User: The target is the flagellar FliJ protein from Rhodobacterales.

Target sequence: MKDVFTRMKQVSDIMLDAALAELHSIRQQQAGHQKAIEDLRRKKAEIHRLAVASENPIEAILHAETWNAWHQKKIITHNSALAQLNVIAEEAELKARQQFGRQQATQNLQQKQLSAQKSIAQRRAAET

Starting binder: PSEEERDIEIMLDALIELARDPGDEEAEEILEEFIERLEASDSPRIREIARIAREVLEEIRRAR

A model of the two together, with the target as the first chain:
């Protein structure tokens, strides 16, 4: 007879793997937006430094304001995407924890079944 | 998650509860209901999951 609890554990393993893959994908998207924001902030700071160090800082600062407005609009877009991804990530983390709990429970059931089968076999052998 | 995935999760939760407490009549009723739903699925894979779950339910019942 095939061990039915082993097969039930396989089902829970598949469900856990799917939840972890989804969580990983969401975290990769978050990291992409975070990196883009970091790059945009660095470029804003660089533009400001170059403008202040210019021979004509007033004119350079006026030009930098246009570039900085564009960078800030992009930062706002990335932050909006991150806010949505953060909500989705929290849901995916909860699902992954629930699936891990199920995987652990089915593993425990498998071990209990194997221990019970061993005990029964030992008792029957002692009776013969 | 799809509706069938949700049904599998409910079935697994009921199975785990019944295995921990074989006298839990509510868990047994939920488990039977959701096994029946999954046995009626158009998916051969889902029906196989249901078949495995039914074998586990029968094992729990025999051990009581």
């Amino acid at each position: 007879m095939k061990d039915v609890f082993t097969r039930m554990k396989q089902v829970s393993d598949i469900m856990l793997d799917a939840a972890l893959a989804e969580l990983h994908s969401i975290r990769q998207q978050q990291a992409g937006h975070q990196k883009a924001i970091e790059d945009l902030r660095r470029k804003k700071a660089e533009i400001h430094r170059l403008a202040v160090a210019s021979e004509n800082p007033i004119e350079a600062i006026l030009h930098a304001e246009t570039w900085n407005a564009w960078h800030q609009k992009k930062i706002i877009t990335h932050n909006s995407a991150l806010a949505q991804l953060n909500v989705i990530a929290e849901e995916a983390e909860l699902k992954a924890r629930q699936q891990f709990g199920r995987q652990q429970a089915t593993q425990n059931l498998q071990q209990k079944q194997l221990s019970a089968q061993k005990s029964i076999a030992q008792r029957r052998a002692a009776e013969t | 998650p799809s509706e069938e995935e949700r049904d599998i999760e409910i079935m697994l939760d009921a199975l785990i509860e019944l295995a921990r407490d074989p006298g839990d009549e509510e868990a047994e009723e939920i488990l039977e209901e959701f096994i029946e739903r999954l046995e009626a699925s158009d998916s051969p894979r889902i029906r196989e999951i249901a078949r495995i779950a039914r074998e586990v339910l029968e094992e729990i019942r025999r051990a009581r």

Expert: Every structure and every change in binding here is a prediction, not a measurement.

User: Rate D13N/I49L as positive, negative, or null for affinity, with the starting binder as the reference.

Expert: Strongly negative, by prediction. In the reference, Asp13 on binder helix 1 forms a salt bridge with target Arg102, and Ile49 on helix 3 packs against target Val11. Asn removes the charge and Leu shifts the branch point. The candidate has no reliable pose, and either edit could be responsible.

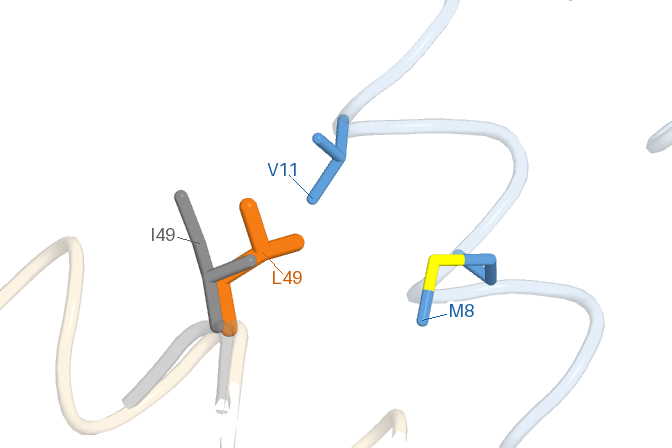
I49L overlaid on the reference pose near target Met8 and Val11, with the old side chain gray, the new one orange and target residues blue. In every panel, a dashed line is a polar contact in that particular model; only those that persist from model to model count as bonds in the text.

User: Would the I8R/D13Q variant outcompete the reference for the target?

Expert: No, it is predicted to lose badly. Binder Ile8 rests on target Met15, so Arg brings a charge to a nonpolar contact, while Gln13 cannot form a salt bridge with target Arg102. Both may hurt, though no dependable pose emerges to show it.

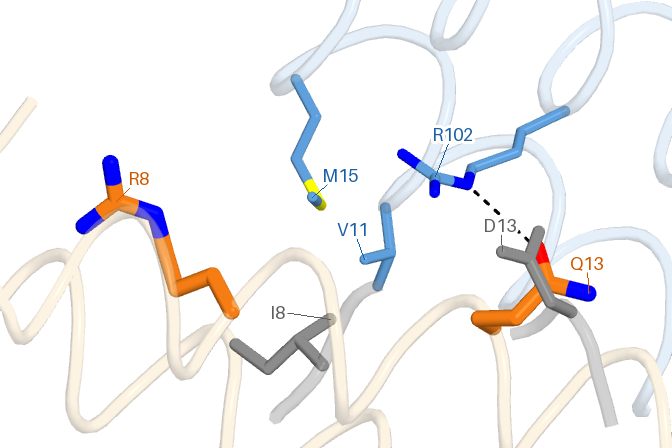
D13Q and I8R with target Val11, Met15 and Arg102.

User: Is E9A/I49L a neutral change as far as binding goes?

Expert: No, it's computed to be very detrimental, leaving the binder's placement uncertain. Binder Glu9 hydrogen-bonds to target Gln99 and lies against Met15 and Arg102, and Ala lacks both its reach and its polar tip. I49L appears in both this and an earlier poor candidate, but is never tested alone.

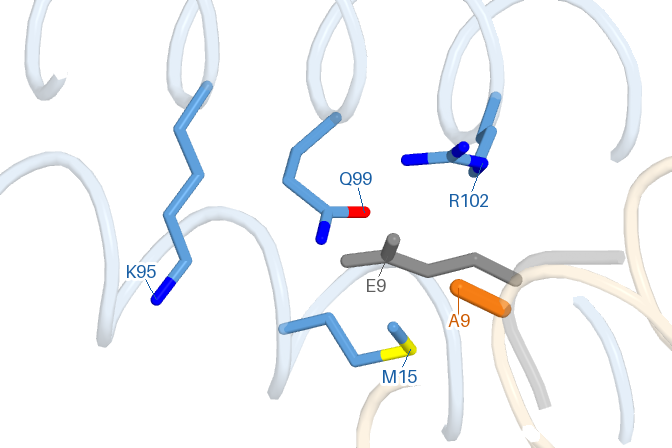
E9A with target Met15, Lys95, Gln99 and Arg102.

User: How does E9A/D13R rate for affinity?

Expert: Most likely very negative, with no convincing pose predicted. The binder gives up both acids beside target Arg102, and Arg13 puts a positive charge where the salt bridge was. Repulsion is a reasonable inference. The starting binder remains the reference.

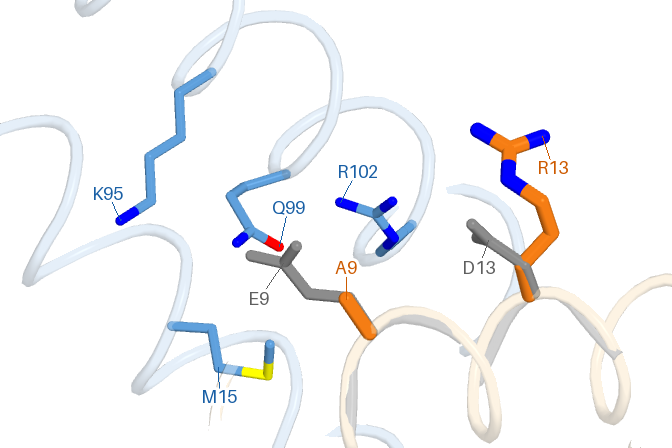
E9A and D13R overlaid on the reference pose near target Gln99 and Arg102.

User: Would E9D/R51E outcompete the reference?

Expert: Yes, the prediction is that it would. The shorter Asp9 gives up target Met15, but keeps the hydrogen bond to Gln99 and adds a salt bridge with Arg102. On binder helix 3, Arg51 sits near the like-charged target Arg7; Glu51 removes that pairing without making a lasting contact itself. Either change could explain the gain, and both carry forward into the new reference.

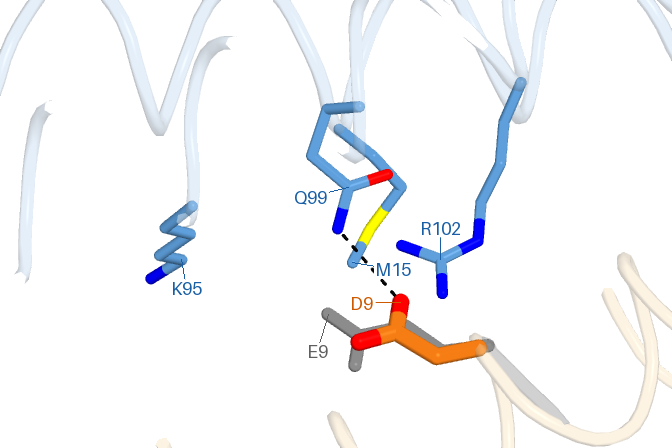
E9D with target Met15, Lys95, Gln99 and Arg102.

User: Is D9Y/I49Y neutral for binding?

Expert: Yes, about neutral as modelled, but in a different pose. Binder Asp9's links to target Gln99 and Arg102 disappear, as does Ile49's packing on target Val11, and neither Tyr holds a steady contact. These contacts don't explain the tie, so it is no evidence that Tyr fits the original interface. The reference stays.

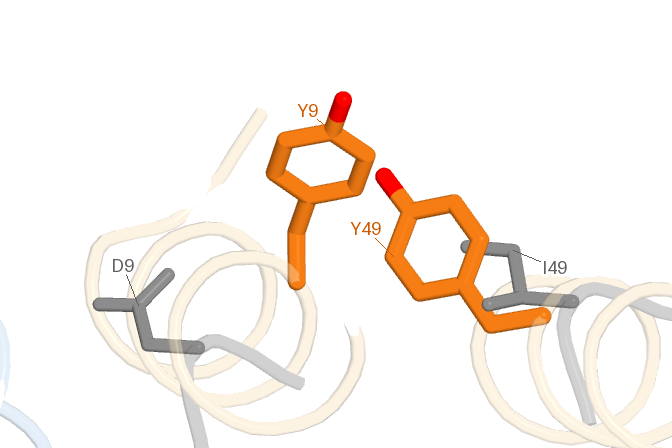
D9Y and I49Y with the old binder overlaid on the new pose, where no target residue is near enough to draw.

User: Rate D9N/L15K for affinity.

Expert: Heavily negative in the prediction, which finds no trustworthy pose. Asn9 could still hydrogen-bond, but has no charge for target Arg102. Binder Leu15 packs on target Met8, where burying a Lys would probably be costly. The two effects can't be separated.

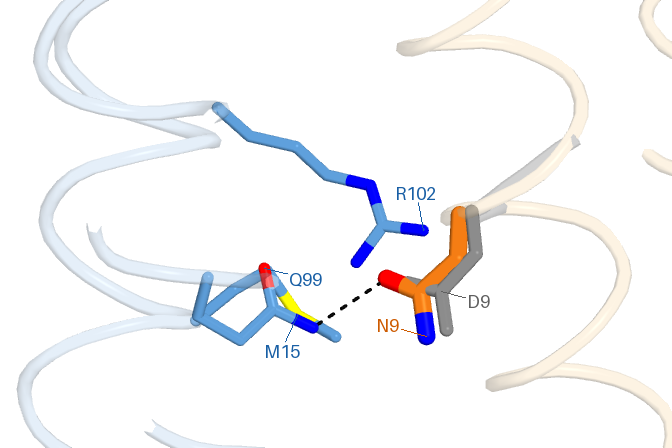
D9N with target Met15, Gln99 and Arg102.

User: Would D9E/L12Y/A19P beat the reference for the target?

Expert: No, it is expected to lose. Glu9 keeps target Gln99 but drops the salt bridge with Arg102. Binder Leu12 packs on target Met8 and Arg102; Tyr adds Val11, Ser12 and a hydrogen bond to Thr106. Binder Ala19 touches target Phe5 and Leu109, whereas Pro only grazes Val4 and may distort helix 1. The pose shifts, with binder Ile16 trading target Ala105 and Thr106 for Phe5. The extra contacts don't rescue the combination.

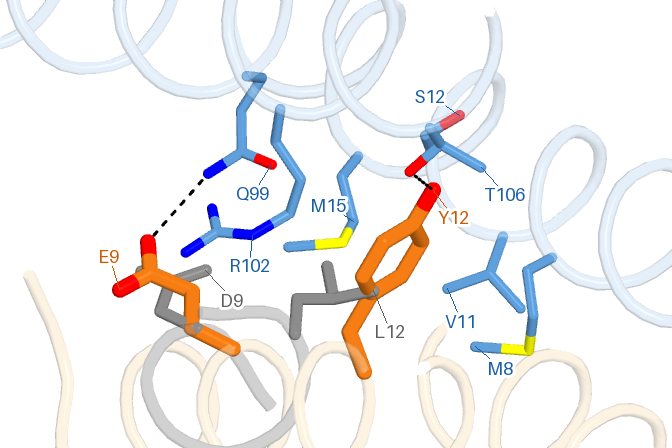
L12Y and D9E with target Met8, Val11, Ser12, Gln99, Arg102 and Thr106.

User: Does D9K/M11W leave binding unchanged?

Expert: No, it's predicted to be severely detrimental, and the pose is unresolved. Lys9 turns the binder's attraction to target Arg102 into a likely repulsion. Binder Met11 has no regular target contact, although a bulky Trp there might disturb the binder's own packing.

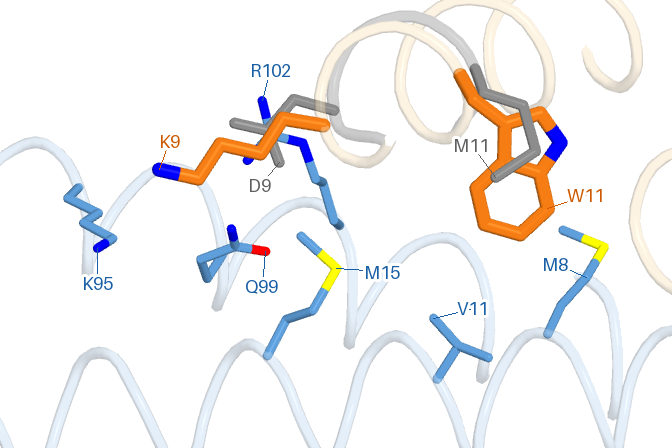
D9K and M11W with target Met8, Val11, Met15, Gln99 and Arg102.

User: Positive, negative, or null for I16Y/A19Y?

Expert: Most likely strongly negative, as no reliable complex is predicted. Binder Ile16 lies against target Arg102, Ala105, Thr106 and Leu109, and Ala19, a turn further along, meets Phe5 and Leu109. Two large rings may overcrowd this patch, with Ala to Tyr the bigger jump in size.

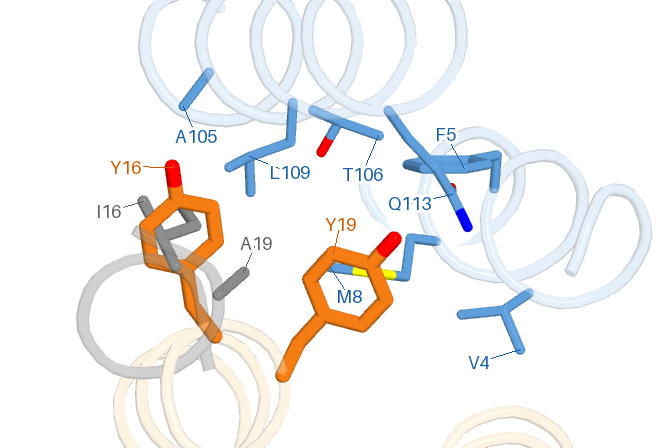
I16Y and A19Y with target Phe5, Met8, Ala105, Thr106 and Leu109.

User: Would the I16M/E59Y variant outcompete the reference?

Expert: No, it is computed to fall far behind. Met replaces the branched binder Ile16 with a flexible chain at the same patch, and Tyr replaces binder Glu59, which touches target Val4 from helix 3. Both look chemically reasonable, so the old contacts don't explain why the pose becomes uncertain.

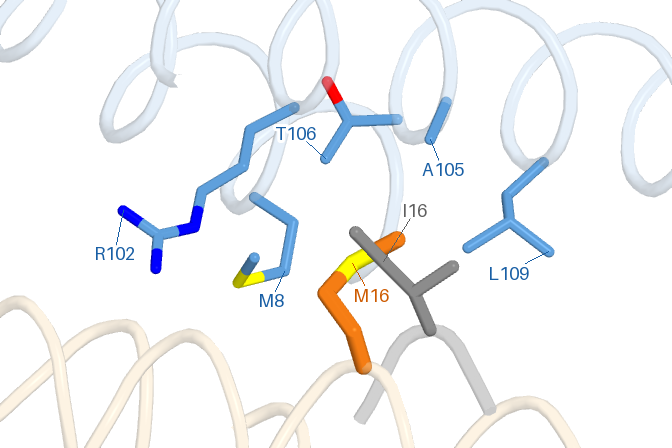
I16M with target Met8, Arg102, Ala105, Thr106 and Leu109.

User: Is I8A/L12F a neutral change?

Expert: No, it's predicted to be beneficial. Binder Phe12 keeps Leu's contacts with target Met8 and Arg102 and spreads onto Val11, Ser12 and Met15. Ala8 only brushes target Met15, where Ile packed, so it may be making room for the ring, though neither edit is isolated. Binder Ile16 loses target Ala105 and Thr106, Ala19 moves from target Phe5 to Met8, and binder Arg20 reaches target Leu109. This candidate becomes the reference.

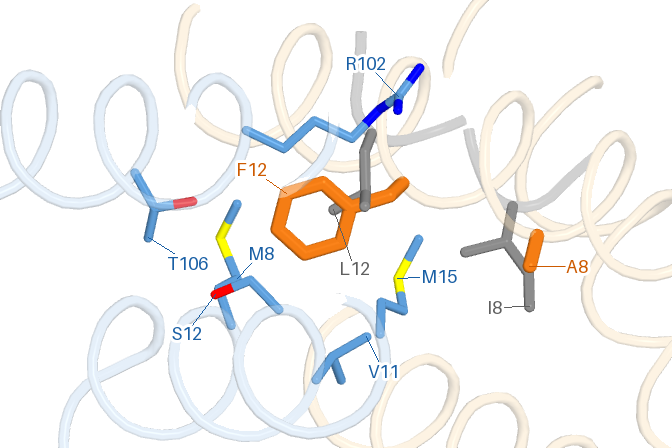
L12F and I8A with target Met8, Val11, Ser12, Met15 and Arg102.

User: Rate E17R/F34Y/V56A for affinity.

Expert: Positive, going by the prediction. Binder positions 17, on helix 1, and 34, on helix 2, make no sustained target contact before or after. Binder Val56 packs on target Arg7 and Met8, while Ala keeps only Arg7. Binder Ile16 now meets target Met8, and Glu59 touches target Asp3 despite their like charges. A smaller residue 56 may let helix 3 settle differently, but the contacts don't clearly account for the gain. All three edits join the reference.

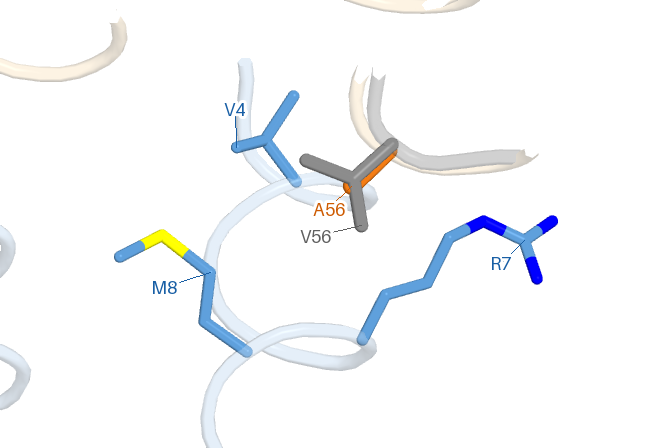
V56A with target Val4, Arg7 and Met8.

User: Would E5R/L15E win the target from the reference?

Expert: No, it is expected to lose by a wide margin, with no settled pose. Binder Glu5 forms a salt bridge with target Lys95 but also sits near Glu22, so Arg could swap one unfavorable pairing for another. Glu15 puts a charge against target Met8, as Lys15 does in an earlier poor candidate, hinting that this binder position should stay nonpolar.

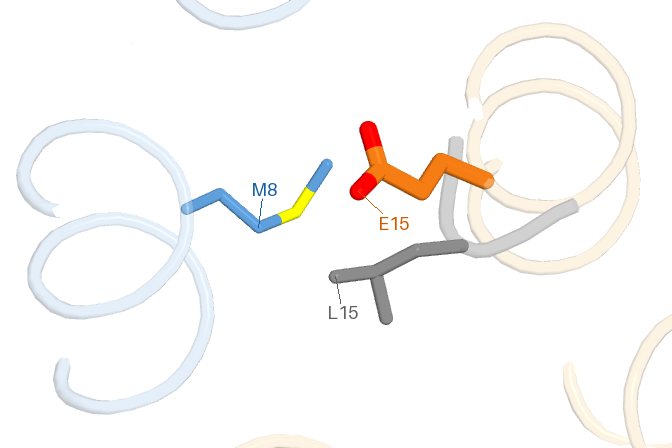
L15E overlaid on the reference pose beside target Met8.

User: Is A19V/A56F neutral as far as binding goes?

Expert: No, it's modelled as highly detrimental. Binder Ala19 sits against target Met8 and Ala56 against target Arg7. Enlarging both may push the helices off the target, though there is no credible pose to confirm that.

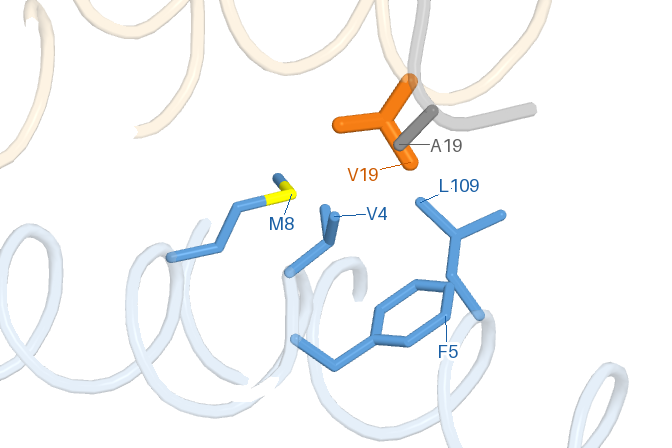
A19V with target Val4, Phe5, Met8 and Leu109.

User: What is the rating for R45W/E55Q?

Expert: Null, most likely: predicted affinity is about the same. On binder helix 3, Trp45 keeps Arg's packing on target Ile14 and Ala18 and adds Met15. Gln55 exchanges Glu's salt bridge with target Arg7 for a hydrogen bond. Extra packing may offset a weaker polar link, or neither may matter much. The reference is unchanged.

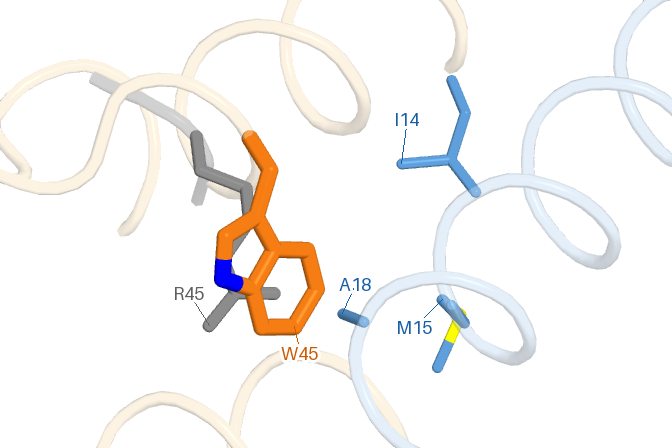
R45W with target Ile14, Met15 and Ala18.

User: Would I16Y/R20Y outcompete the reference?

Expert: Plausibly not; they are predicted to be evenly matched. Binder Tyr16 keeps Ile's contact with target Met8 and extends to Ala105, Thr106 and Leu109, while Tyr20 lies on target Leu109 as Arg did. A ring can evidently fit at 16, which casts suspicion on A19Y in the earlier pairing, although the background differs. Neither edit is kept.

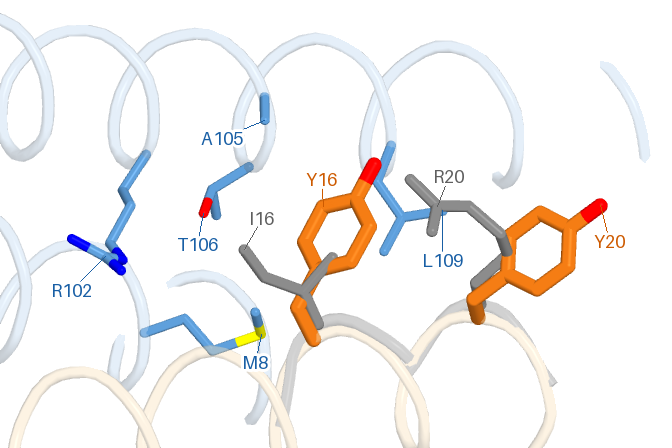
I16Y and R20Y with target Met8, Ala105, Thr106 and Leu109.

User: Which design is best overall?

Expert: The reference carrying I8A/E9D/L12F/E17R/F34Y/R51E/V56A. It is predicted to bind far better than the start, with a confidently modelled interface.

Final sequence: PSEEERDADIMFDALIRLARDPGDEEAEEILEEYIERLEASDSPRIREIAEIAREALEEIRRAR

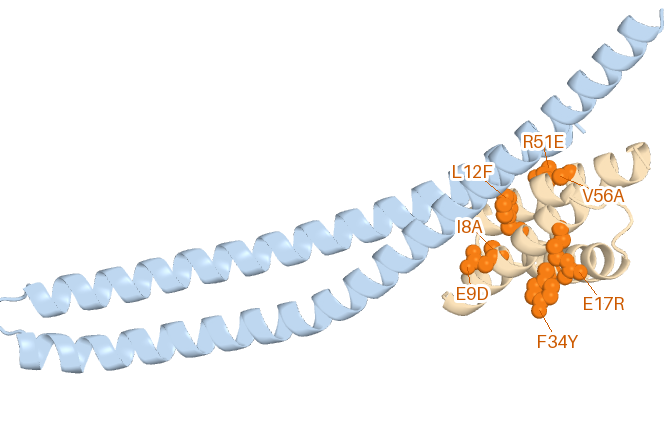
The whole final complex, with the target pale blue, the binder pale orange and side chains that differ from the start as orange spheres.

User: What does this target want from a binder?

Expert: The predictions favor acids beside hydrophobic packing on helix 1, though every inference rests on combined edits. Binder Asp9 and Asp13 pair with target Arg102, Asp9 also bonds to Gln99, and Glu5 meets Lys95. Binder Phe12, alongside a small Ala8, covers target Met8, Val11 and Met15, while nonpolar Leu15, Ile16 and Ala19 gather around target Met8.

On helix 3, they favor Ile49 and Ile52 against target Val11, a small Ala56 by target Arg7, a polar partner for that Arg at 55, and Glu over Arg at 51.

They disfavor removing or reversing the charge at binder positions 9 and 13, putting a charge at 15, and enlarging 19 or 56. Aromatics at 16, 20 and 45 appear tolerated, but bring no predicted gain.